User: The target is a bacterial 3-oxoacyl-ACP reductase.

Target sequence: MSTGPLLQDQTAVVTGGSRGIGRSIVLTLASQGAKVTFLYCSNQVAADHTLKEAADLGLNVEAKQVDVRDAAACEEAVEEIAEQNDKIDILVNSAGIIRDNILGLLSKEDVEEVLTTNVIGVFNILRPVIPFMVSRRKGKIINISSVAGEKGGRGQTNYAASKGAINALTKALAVELAPRNIRVNCVAPGVIETEMSETIRQQAGDVVQSRILLGRFGQPEDVANAVLFFASGLSDYITGQVLHVDGGFKMS

Starting nanobody, numbered sequentially along the chain: QVQLQESGGGLVQAGGSLRLSCAASGRNIVLFTLGWYRQAPGKERELVATINPYENTKYADSVRGRFTIARDNAKNTVYLQMNSLNPEDTAVYYCNAFLRTAKEGLIYDYWGQGTQVTVSS

Predicted complex (target, then binder):
Amino acid sequence: MSTGPLLQDQTAVVTGGSRGIGRSIVLTLASQGAKVTFLYCSNQVAADHTLKEAADLGLNVEAKQVDVRDAAACEEAVEEIAEQNDKIDILVNSAGIIRDNILGLLSKEDVEEVLTTNVIGVFNILRPVIPFMVSRRKGKIINISSVAGEKGGRGQTNYAASKGAINALTKALAVELAPRNIRVNCVAPGVIETEMSETIRQQAGDVVQSRILLGRFGQPEDVANAVLFFASGLSDYITGQVLHVDGGFKMS
Amino acid sequence: QVQLQESGGGLVQAGGSLRLSCAASGRNIVLFTLGWYRQAPGKERELVATINPYENTKYADSVRGRFTIARDNAKNTVYLQMNSLNPEDTAVYYCNAFLRTAKEGLIYDYWGQGTQVTVSS
């Protein structure tokens, strides 16, 4: 029986850590003893707020401004983190965007931006991180997808495509990295109370909530707890899995 | 800048073994593809083995099954274990570290000075 923090002396990188689900992941992992560096693209105010909350709680958290779409910047940031922290034990890919519209009204840019950020951005981070994990034969990779990746609704074709790709990537990468003693898993949130879900909650909140078996929207901490499980030794026999954290949500 | 220094060469009898080492300094080599090349007198430099950052390996047909490349990123070092040596393996062996970065057009391609391996019959 363990009496210590689940992630003592471990180091983590979290993309998209300035707010919402990513912020809750940052704080949850750090509260369990990890040294966490989170990446954010442009919202300096949100990043500073996360850093201040971590500091007020005595947690070991740093931030780096990195656009995951910029492969060179990702490579440089990962090298700096690995040098500063000596290792990377945990990677959480939580950065993502939504550009919902029905297919006939989606612009080329709406599709490209979602796929580039949500899919290519994950590759841009994975590529430089994995060698550091392979070298040590130790690593936990957790991708954040969405129930939309399996059960996408009207207006979500680009987003659902991107999150379906992450589900598939998770499974394929788990096969490749198992011989290297690295686990790769995915958390697929349902409707979580965040800024990202604000539009659907404002426009169809009662209808969406009625489709949730547990009768409430999820909180960022509900997702962060699943990420903590996958980041810890408690899940050492689990790889290649997509866990829905959705309160039993079903699409009509 | 990366500097590469080979060691472990020398004279050996046919059927014998040698282990080459290449220590890198100036930068860690975790993201580099590392390799051993060799050049016999009067011949072109040829690939012997490579090992990428994911530790996937590739060997020249002439050395497959006899030579093993390995990397130790903690020591910033790449090794070539050479078994069942024959006189045709006599050459200068060069260490290489190659990285094509994510920046378009930016390539790092570093070479050591070489170490002599001589296999007597």
């Amino acid at each position: 029986m363990s009496t210590g923090p689940l992630l003592q002396d471990q180091t983590a990188v979290v993309t998209g850590g300035s707010r919402g689900i990513g912020r809750s992941i940052v704080l949850t992992l750090a509260s369990q003893g990890a040294k966490v560096t989170f990446l954010y693209c442009s919202n300096q105010v949100a990043a500073d707020h996360t850093l201040k909350e971590a500091a007020d709680l005595g947690l070991n958290v740093e931030a780096k401004q990195v656009d995951v779409r910029d492969a060179a910047a990702c490579e440089e940031a990962v090298e700096e983190i690995a040098e500063q922290n000596d290792k990377i034990d945990i990677l959480v890919n939580s950065a993502g965007i939504i550009r919902d519209n029905i297919l006939g009204l989606l612009s080329k840019e709406d599709v490209e931006e979602v796929l580039t950020t949500n899919v290519i951005g994950v590759f841009n981070i994975l590529r430089p991180v994995i060698p550091f994990m392979v070298s040590r034969r130790k690593g936990k990779i957790i991708n954040i997808s969405s129930v939309a990746g399996e059960k996408g609704g009207r207006g979500q074709t680009n987003y659902a495509a991107s999150k379906g790709a992450i589900n598939a990537l998770t499974k394929a990468l788990a096969v490749e990295l198992a011989p290297r003693n690295i686990r790769v898993n995915c958390v697929a949130p349902g409707v979580i109370e965040t800024e990202m879900s604000e539009t659907i909650r404002q426009q169809a909140g009662d209808v969406v909530q009625s489709r949730i078996l547990l009768g409430r929207f999820g909180q960022p901490e509900d997702v962060a707890n699943a990420v903590l499980f996958f980041a810890s030794g408690l899940s050492d026999y689990i790889t290649g899995q997509v866990l829905h954290v959705d309160g039993g949500f079903k699409m009509s | 800048q990366v500097q590469l220094q080979e060691s472990g060469g020398g004279l050996v009898q046919a059927g014998g073994s040698l282990r080459l080492s290449c220590a890198a300094s100036g930068r860690n080599i975790v993201l580099f593809t590392l390799g051993w090349y060799r050049q016999a007198p009067g011949k072109e430099r040829e690939l012997v083995a490579t090992i990428n950052p994911y530790e996937n390996t590739k060997y020249a047909d002439s050395v497959r099954g006899r030579f093993t490349i390995a990397r130790d990123n903690a020591k910033n070092t790449v090794y070539l274990q050479m078994n069942s040596l024959n006189p045709e393996d006599t050459a200068v062996y060069y260490c290489n570290a190659f990285l094509r970065t994510a920046k378009e057009g930016l390539i790092y391609d570093y070479w050591g000075q070489g170490t002599q391996v001589t296999v007597s019959s």

Reply: All structures and outcomes here come from computational prediction, not from experimental measurement.

User: What does the replacement Y54L in the nanobody do?

Reply: Predicted binding is much weaker, so the starting design remains the reference. In CDR2, Y54 lies against target I130 and P131 and hydrogen-bonds to the backbone of target R127, while its own backbone bonds to target R180. The leucine variant cannot be placed reliably on the target. Leucine is hydrophobic but lacks a flat ring and a hydroxyl, either of which may matter here.

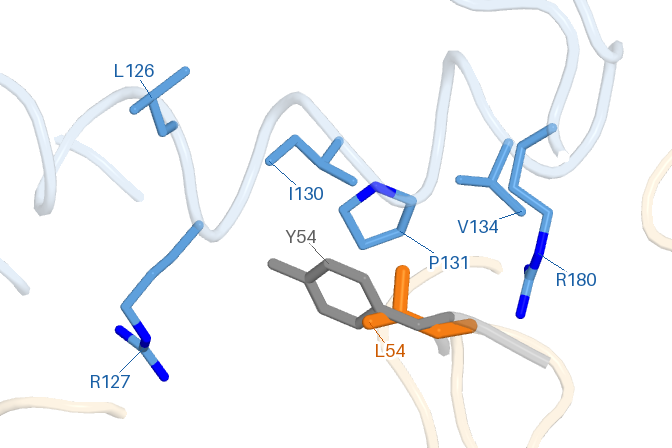
Y54L, with the old side chain in gray, the new one in orange and target residues, including R127, I130, P131 and R180, in blue. Throughout, dashed lines are the polar contacts of just the one model drawn; some don't hold up in repeat predictions, and the text doesn't count them.

User: What about R27P/Y54G/K103S?

Reply: This variant falls far behind in the prediction and has no dependable binding position. Proline removes the charge that pairs R27 in CDR1 with target E79, glycine removes the Y54 ring, and serine shortens K103 in CDR3, which only grazes target A72. Their separate effects are unknown.

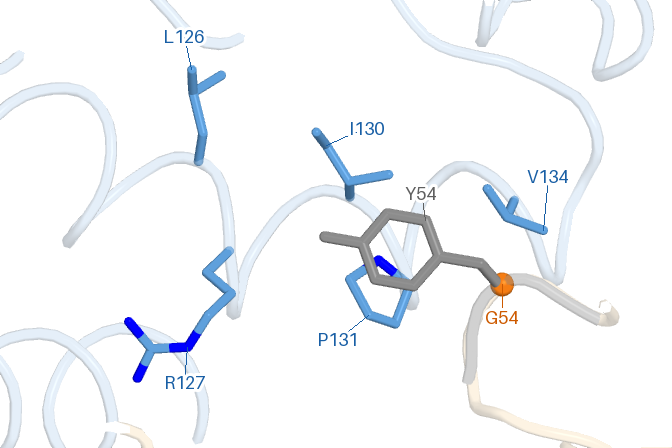
Y54G, overlaid on the earlier pose, near target R127, I130 and P131.

User: How does P53K/T101L/A102S fare?

Reply: It is predicted to bind far worse. In the reference, P53 in CDR2 rests on target P131. In CDR3, T101 brushes target E75, while A102 sits against target A71 and A72 and bonds to E75 through its backbone. The variant's placement is uncertain, so no single replacement can be blamed.

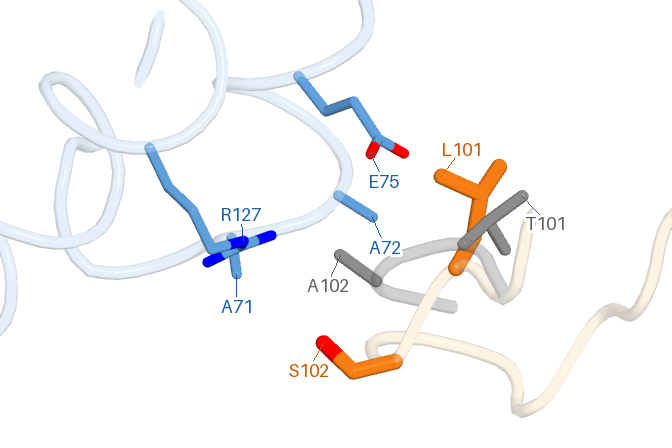
A102S and T101L, overlaid on the earlier pose, near target A71, A72 and E75.

User: And L31M alone?

Reply: The modelled interaction gets much weaker. L31 in CDR1 fits against target E79, P128 and P131, whereas the methionine variant finds no well-defined pose. Both side chains are hydrophobic, which suggests that leucine's compact, branched shape matters.

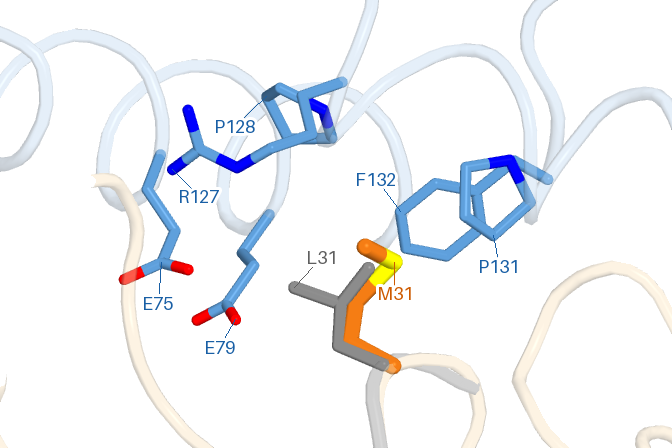
L31M, overlaid on the earlier pose, near target E79, P128, P131 and F132.

User: What happens with Y54W/N56P/K103Y?

Reply: The combination is predicted to be very damaging, and it leaves the binding position unresolved. Tryptophan keeps an aromatic ring at 54 but enlarges it. Proline removes the amide of N56 in CDR2, which hydrogen-bonds to target R180, and tyrosine adds a ring near target A72. With all these changing together, tryptophan cannot be judged separately.

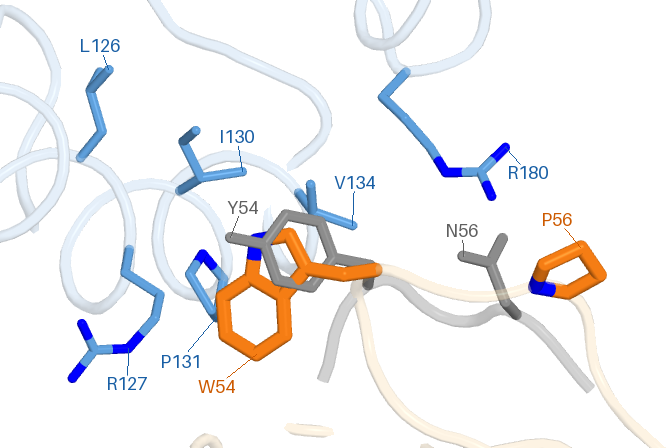
Y54W and N56P, overlaid on the earlier pose, near target I130, P131 and R180.

User: What does L99H do?

Reply: It comes out ahead in the prediction and becomes the reference. L99 in CDR3 has no consistent contact with the target, but H99 hydrogen-bonds to target E75. Nanobody L31 and A102 also gain packing against E75, although A102 loses touch with target A72. Giving this carboxylate a polar partner, which leucine cannot be, probably explains the gain.

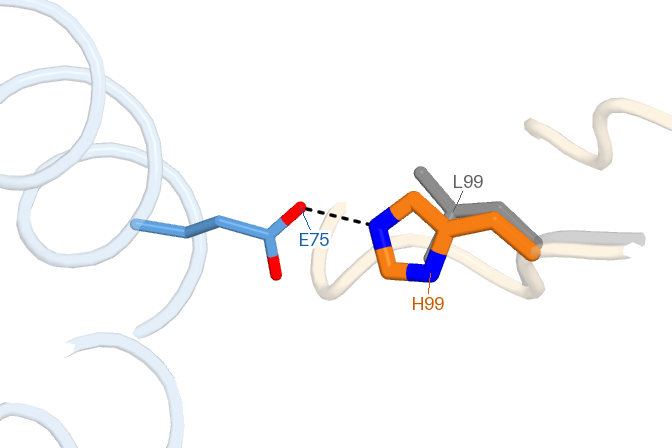
L99H beside target E75.

User: What follows from L31M/Y54S/T101E on that reference?

Reply: Predicted binding is far weaker, with no trustworthy pose. L31 now contacts target E75, E79, P128, P131 and F132, and methionine there is already unfavorable in the earlier round. Serine removes the ring covering target I130 and P131, and E101 may bring a negative charge close to target E75. Any of these could contribute.

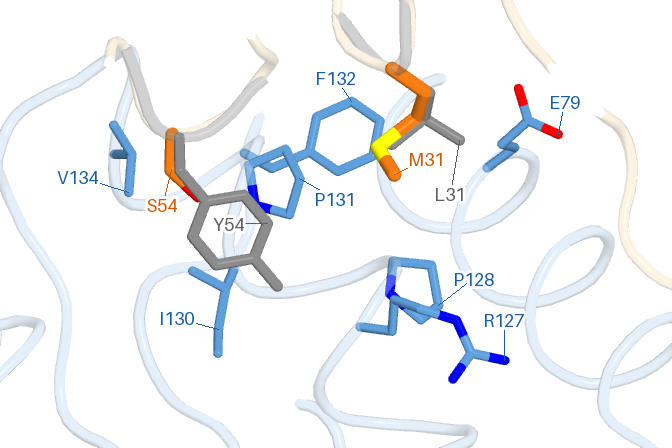
L31M and Y54S, overlaid on the earlier pose, near target P128, I130, P131 and F132.

User: How about N28R?

Reply: This replacement is predicted to be advantageous, so the reference now carries N28R/L99H. N28 in CDR1 makes no lasting contact. R28 hydrogen-bonds to the backbone of target A82 and lies against target F132. Arginine's length and its hydrogen-bond donors plausibly let it use a surface that asparagine cannot reach.

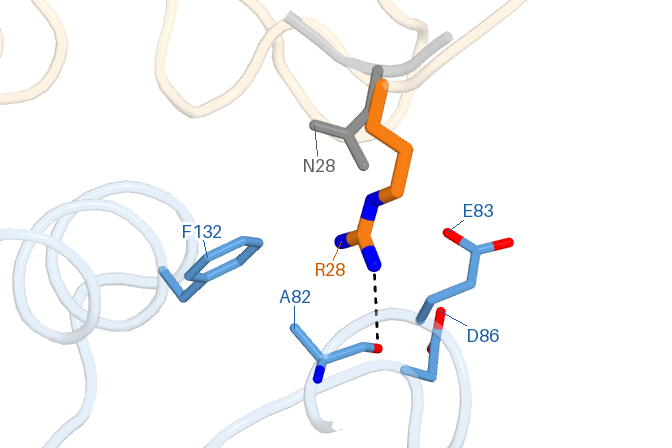
N28R with target A82, E83, D86 and F132.

User: What is the effect of Y54D?

Reply: The modelled interaction gets far weaker, and the nanobody's position becomes uncertain. Aspartate might seem a match for target R127 and R180, but tyrosine's bond to R127 goes to the backbone, and its ring covers nonpolar I130 and P131. Together with Y54L, this suggests that neither a short acid nor an aliphatic side chain can supply that fit.

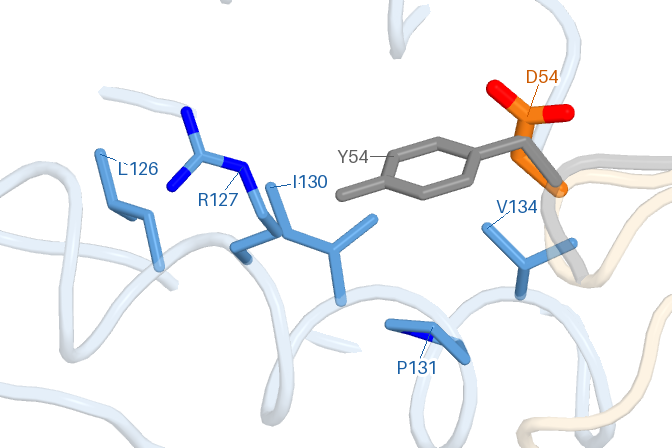
Y54D, overlaid on the earlier pose, near target R127, I130 and P131.

User: And R27K/L31F/P53S?

Reply: That variant is predicted to bind much worse and does not settle into a clear pose. Lysine keeps the charge facing target E79 but changes its geometry. Phenylalanine adds bulk where L31 meets target P128, P131 and F132, and serine gives up the proline ring against P131. The round does not separate these effects.

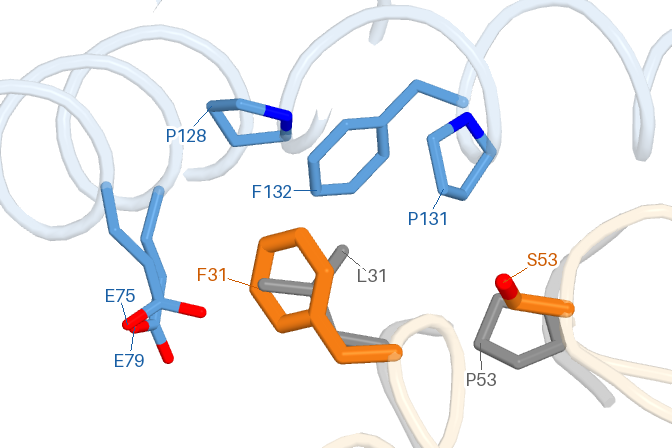
L31F and P53S near target E79, P128, P131 and F132.

User: What does P53R do by itself?

Reply: It is predicted to be highly damaging, with no reliable placement. A long, charged side chain takes over the small nonpolar contact with target P131. Proline may also hold CDR2 in shape for Y54. Either explanation is compatible with the earlier variants containing lysine or serine here.

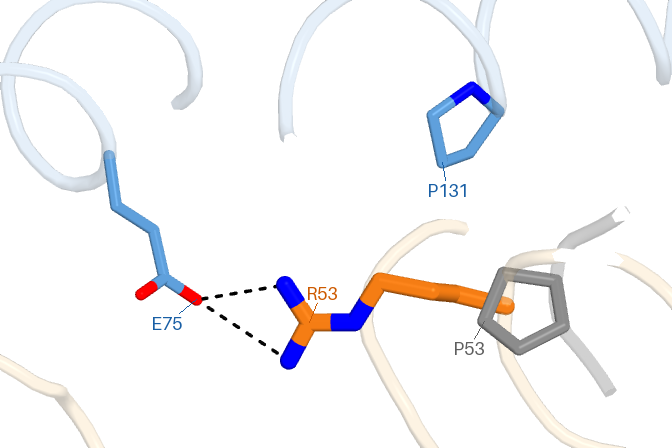
P53R near target E75 and P131.

User: How does I29V/N56Y/D109N turn out?

Reply: Predicted binding is stronger, and all three replacements join the reference. The contacts do not explain why. Position 29 in CDR1 and position 109 in CDR3 have no regular target contact before or after. Y56 gives up the hydrogen bond from N56 to target R180 and only skims target E176 and R180. Framework N73 also loses its hydrogen bond to target S135. None of the replacements can take the credit alone.

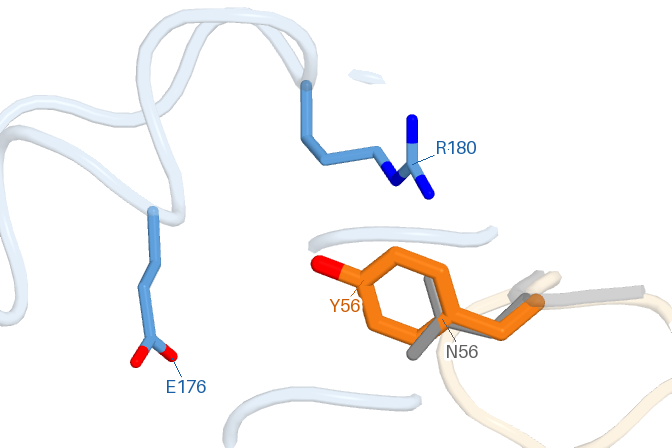
N56Y beside target E176 and R180.

User: What about E55F/T101N/A102L?

Reply: It comes out well behind in the prediction. In CDR2, F55 keeps contact with target V134 and adds target S135, but loses the salt bridge from E55 to target R137. L102 still meets target A71 but loses both the packing and the backbone hydrogen bond that A102 has with target E75. N101 only brushes target A72 and E75. The lost polar contacts are a likely cause, though their shares are unknown.

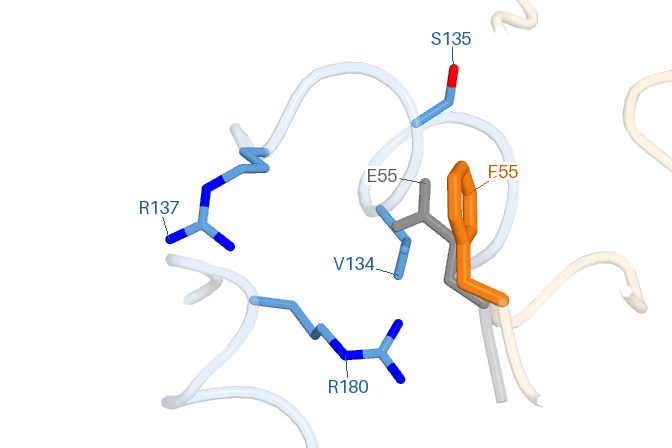
E55F with target V134, S135, R137 and R180.

User: And F98L?

Reply: It is predicted to be tolerated, with essentially no change, and the reference keeps F98. Neither side chain at this CDR3 position makes sustained contact with the target, which fits the neutral result.

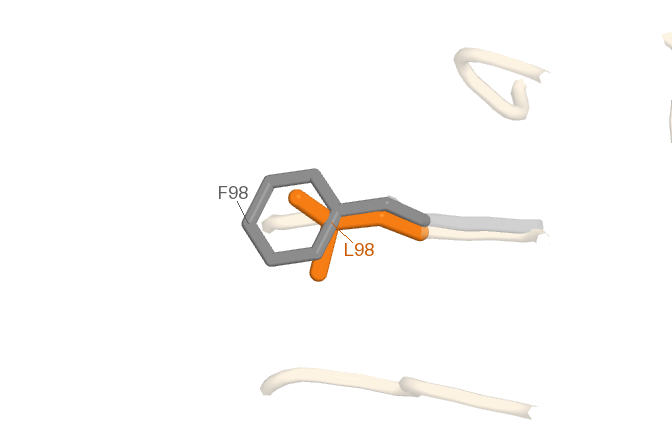
F98L, with no target residue close enough to be drawn.

User: Which design is best overall, and what does this target want from a binder?

Reply: The best carries N28R/I29V/N56Y/L99H/D109N. It is predicted to bind far better than the starting design, with a confidently modelled interface.

Final sequence: QVQLQESGGGLVQAGGSLRLSCAASGRRVVLFTLGWYRQAPGKERELVATINPYEYTKYADSVRGRFTIARDNAKNTVYLQMNSLNPEDTAVYYCNAFHRTAKEGLIYNYWGQGTQVTVSS

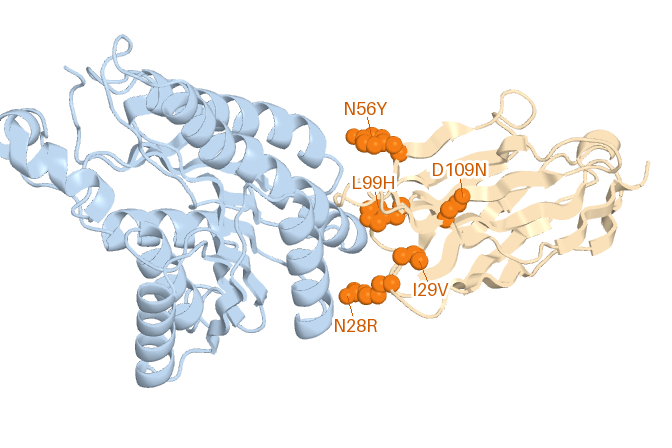
The final complex, with the target in pale blue, the nanobody in pale orange and side chains that differ from the start as orange spheres.

The predictions favor a closely fitting nonpolar center on the helical target surface formed by P128, I130, P131 and F132. Nanobody V30, L31, P53 and Y54 cover it. Branched leucine at 31, proline at 53 and tyrosine at 54 look hard to replace, since every tested variant that alters one is predicted to bind much worse.

Around that center, the predictions favor polar partners for the target's charged and backbone groups. H99 bonds to target E75, and R28 reaches the backbones of target A82 and D86 in the final model. Each has support from a single replacement. R27 pairs with target E79, E55 pairs with target R137, and small A102 sits by target A71 with its backbone bonded to E75. These three look worth keeping, although they are only tested in combinations.

The changes to avoid, by these predictions, are reshaping the central side chains, placing a charge at 53 or 54, and trading the polar contacts at the edge for hydrophobic bulk at 55 and 102 together.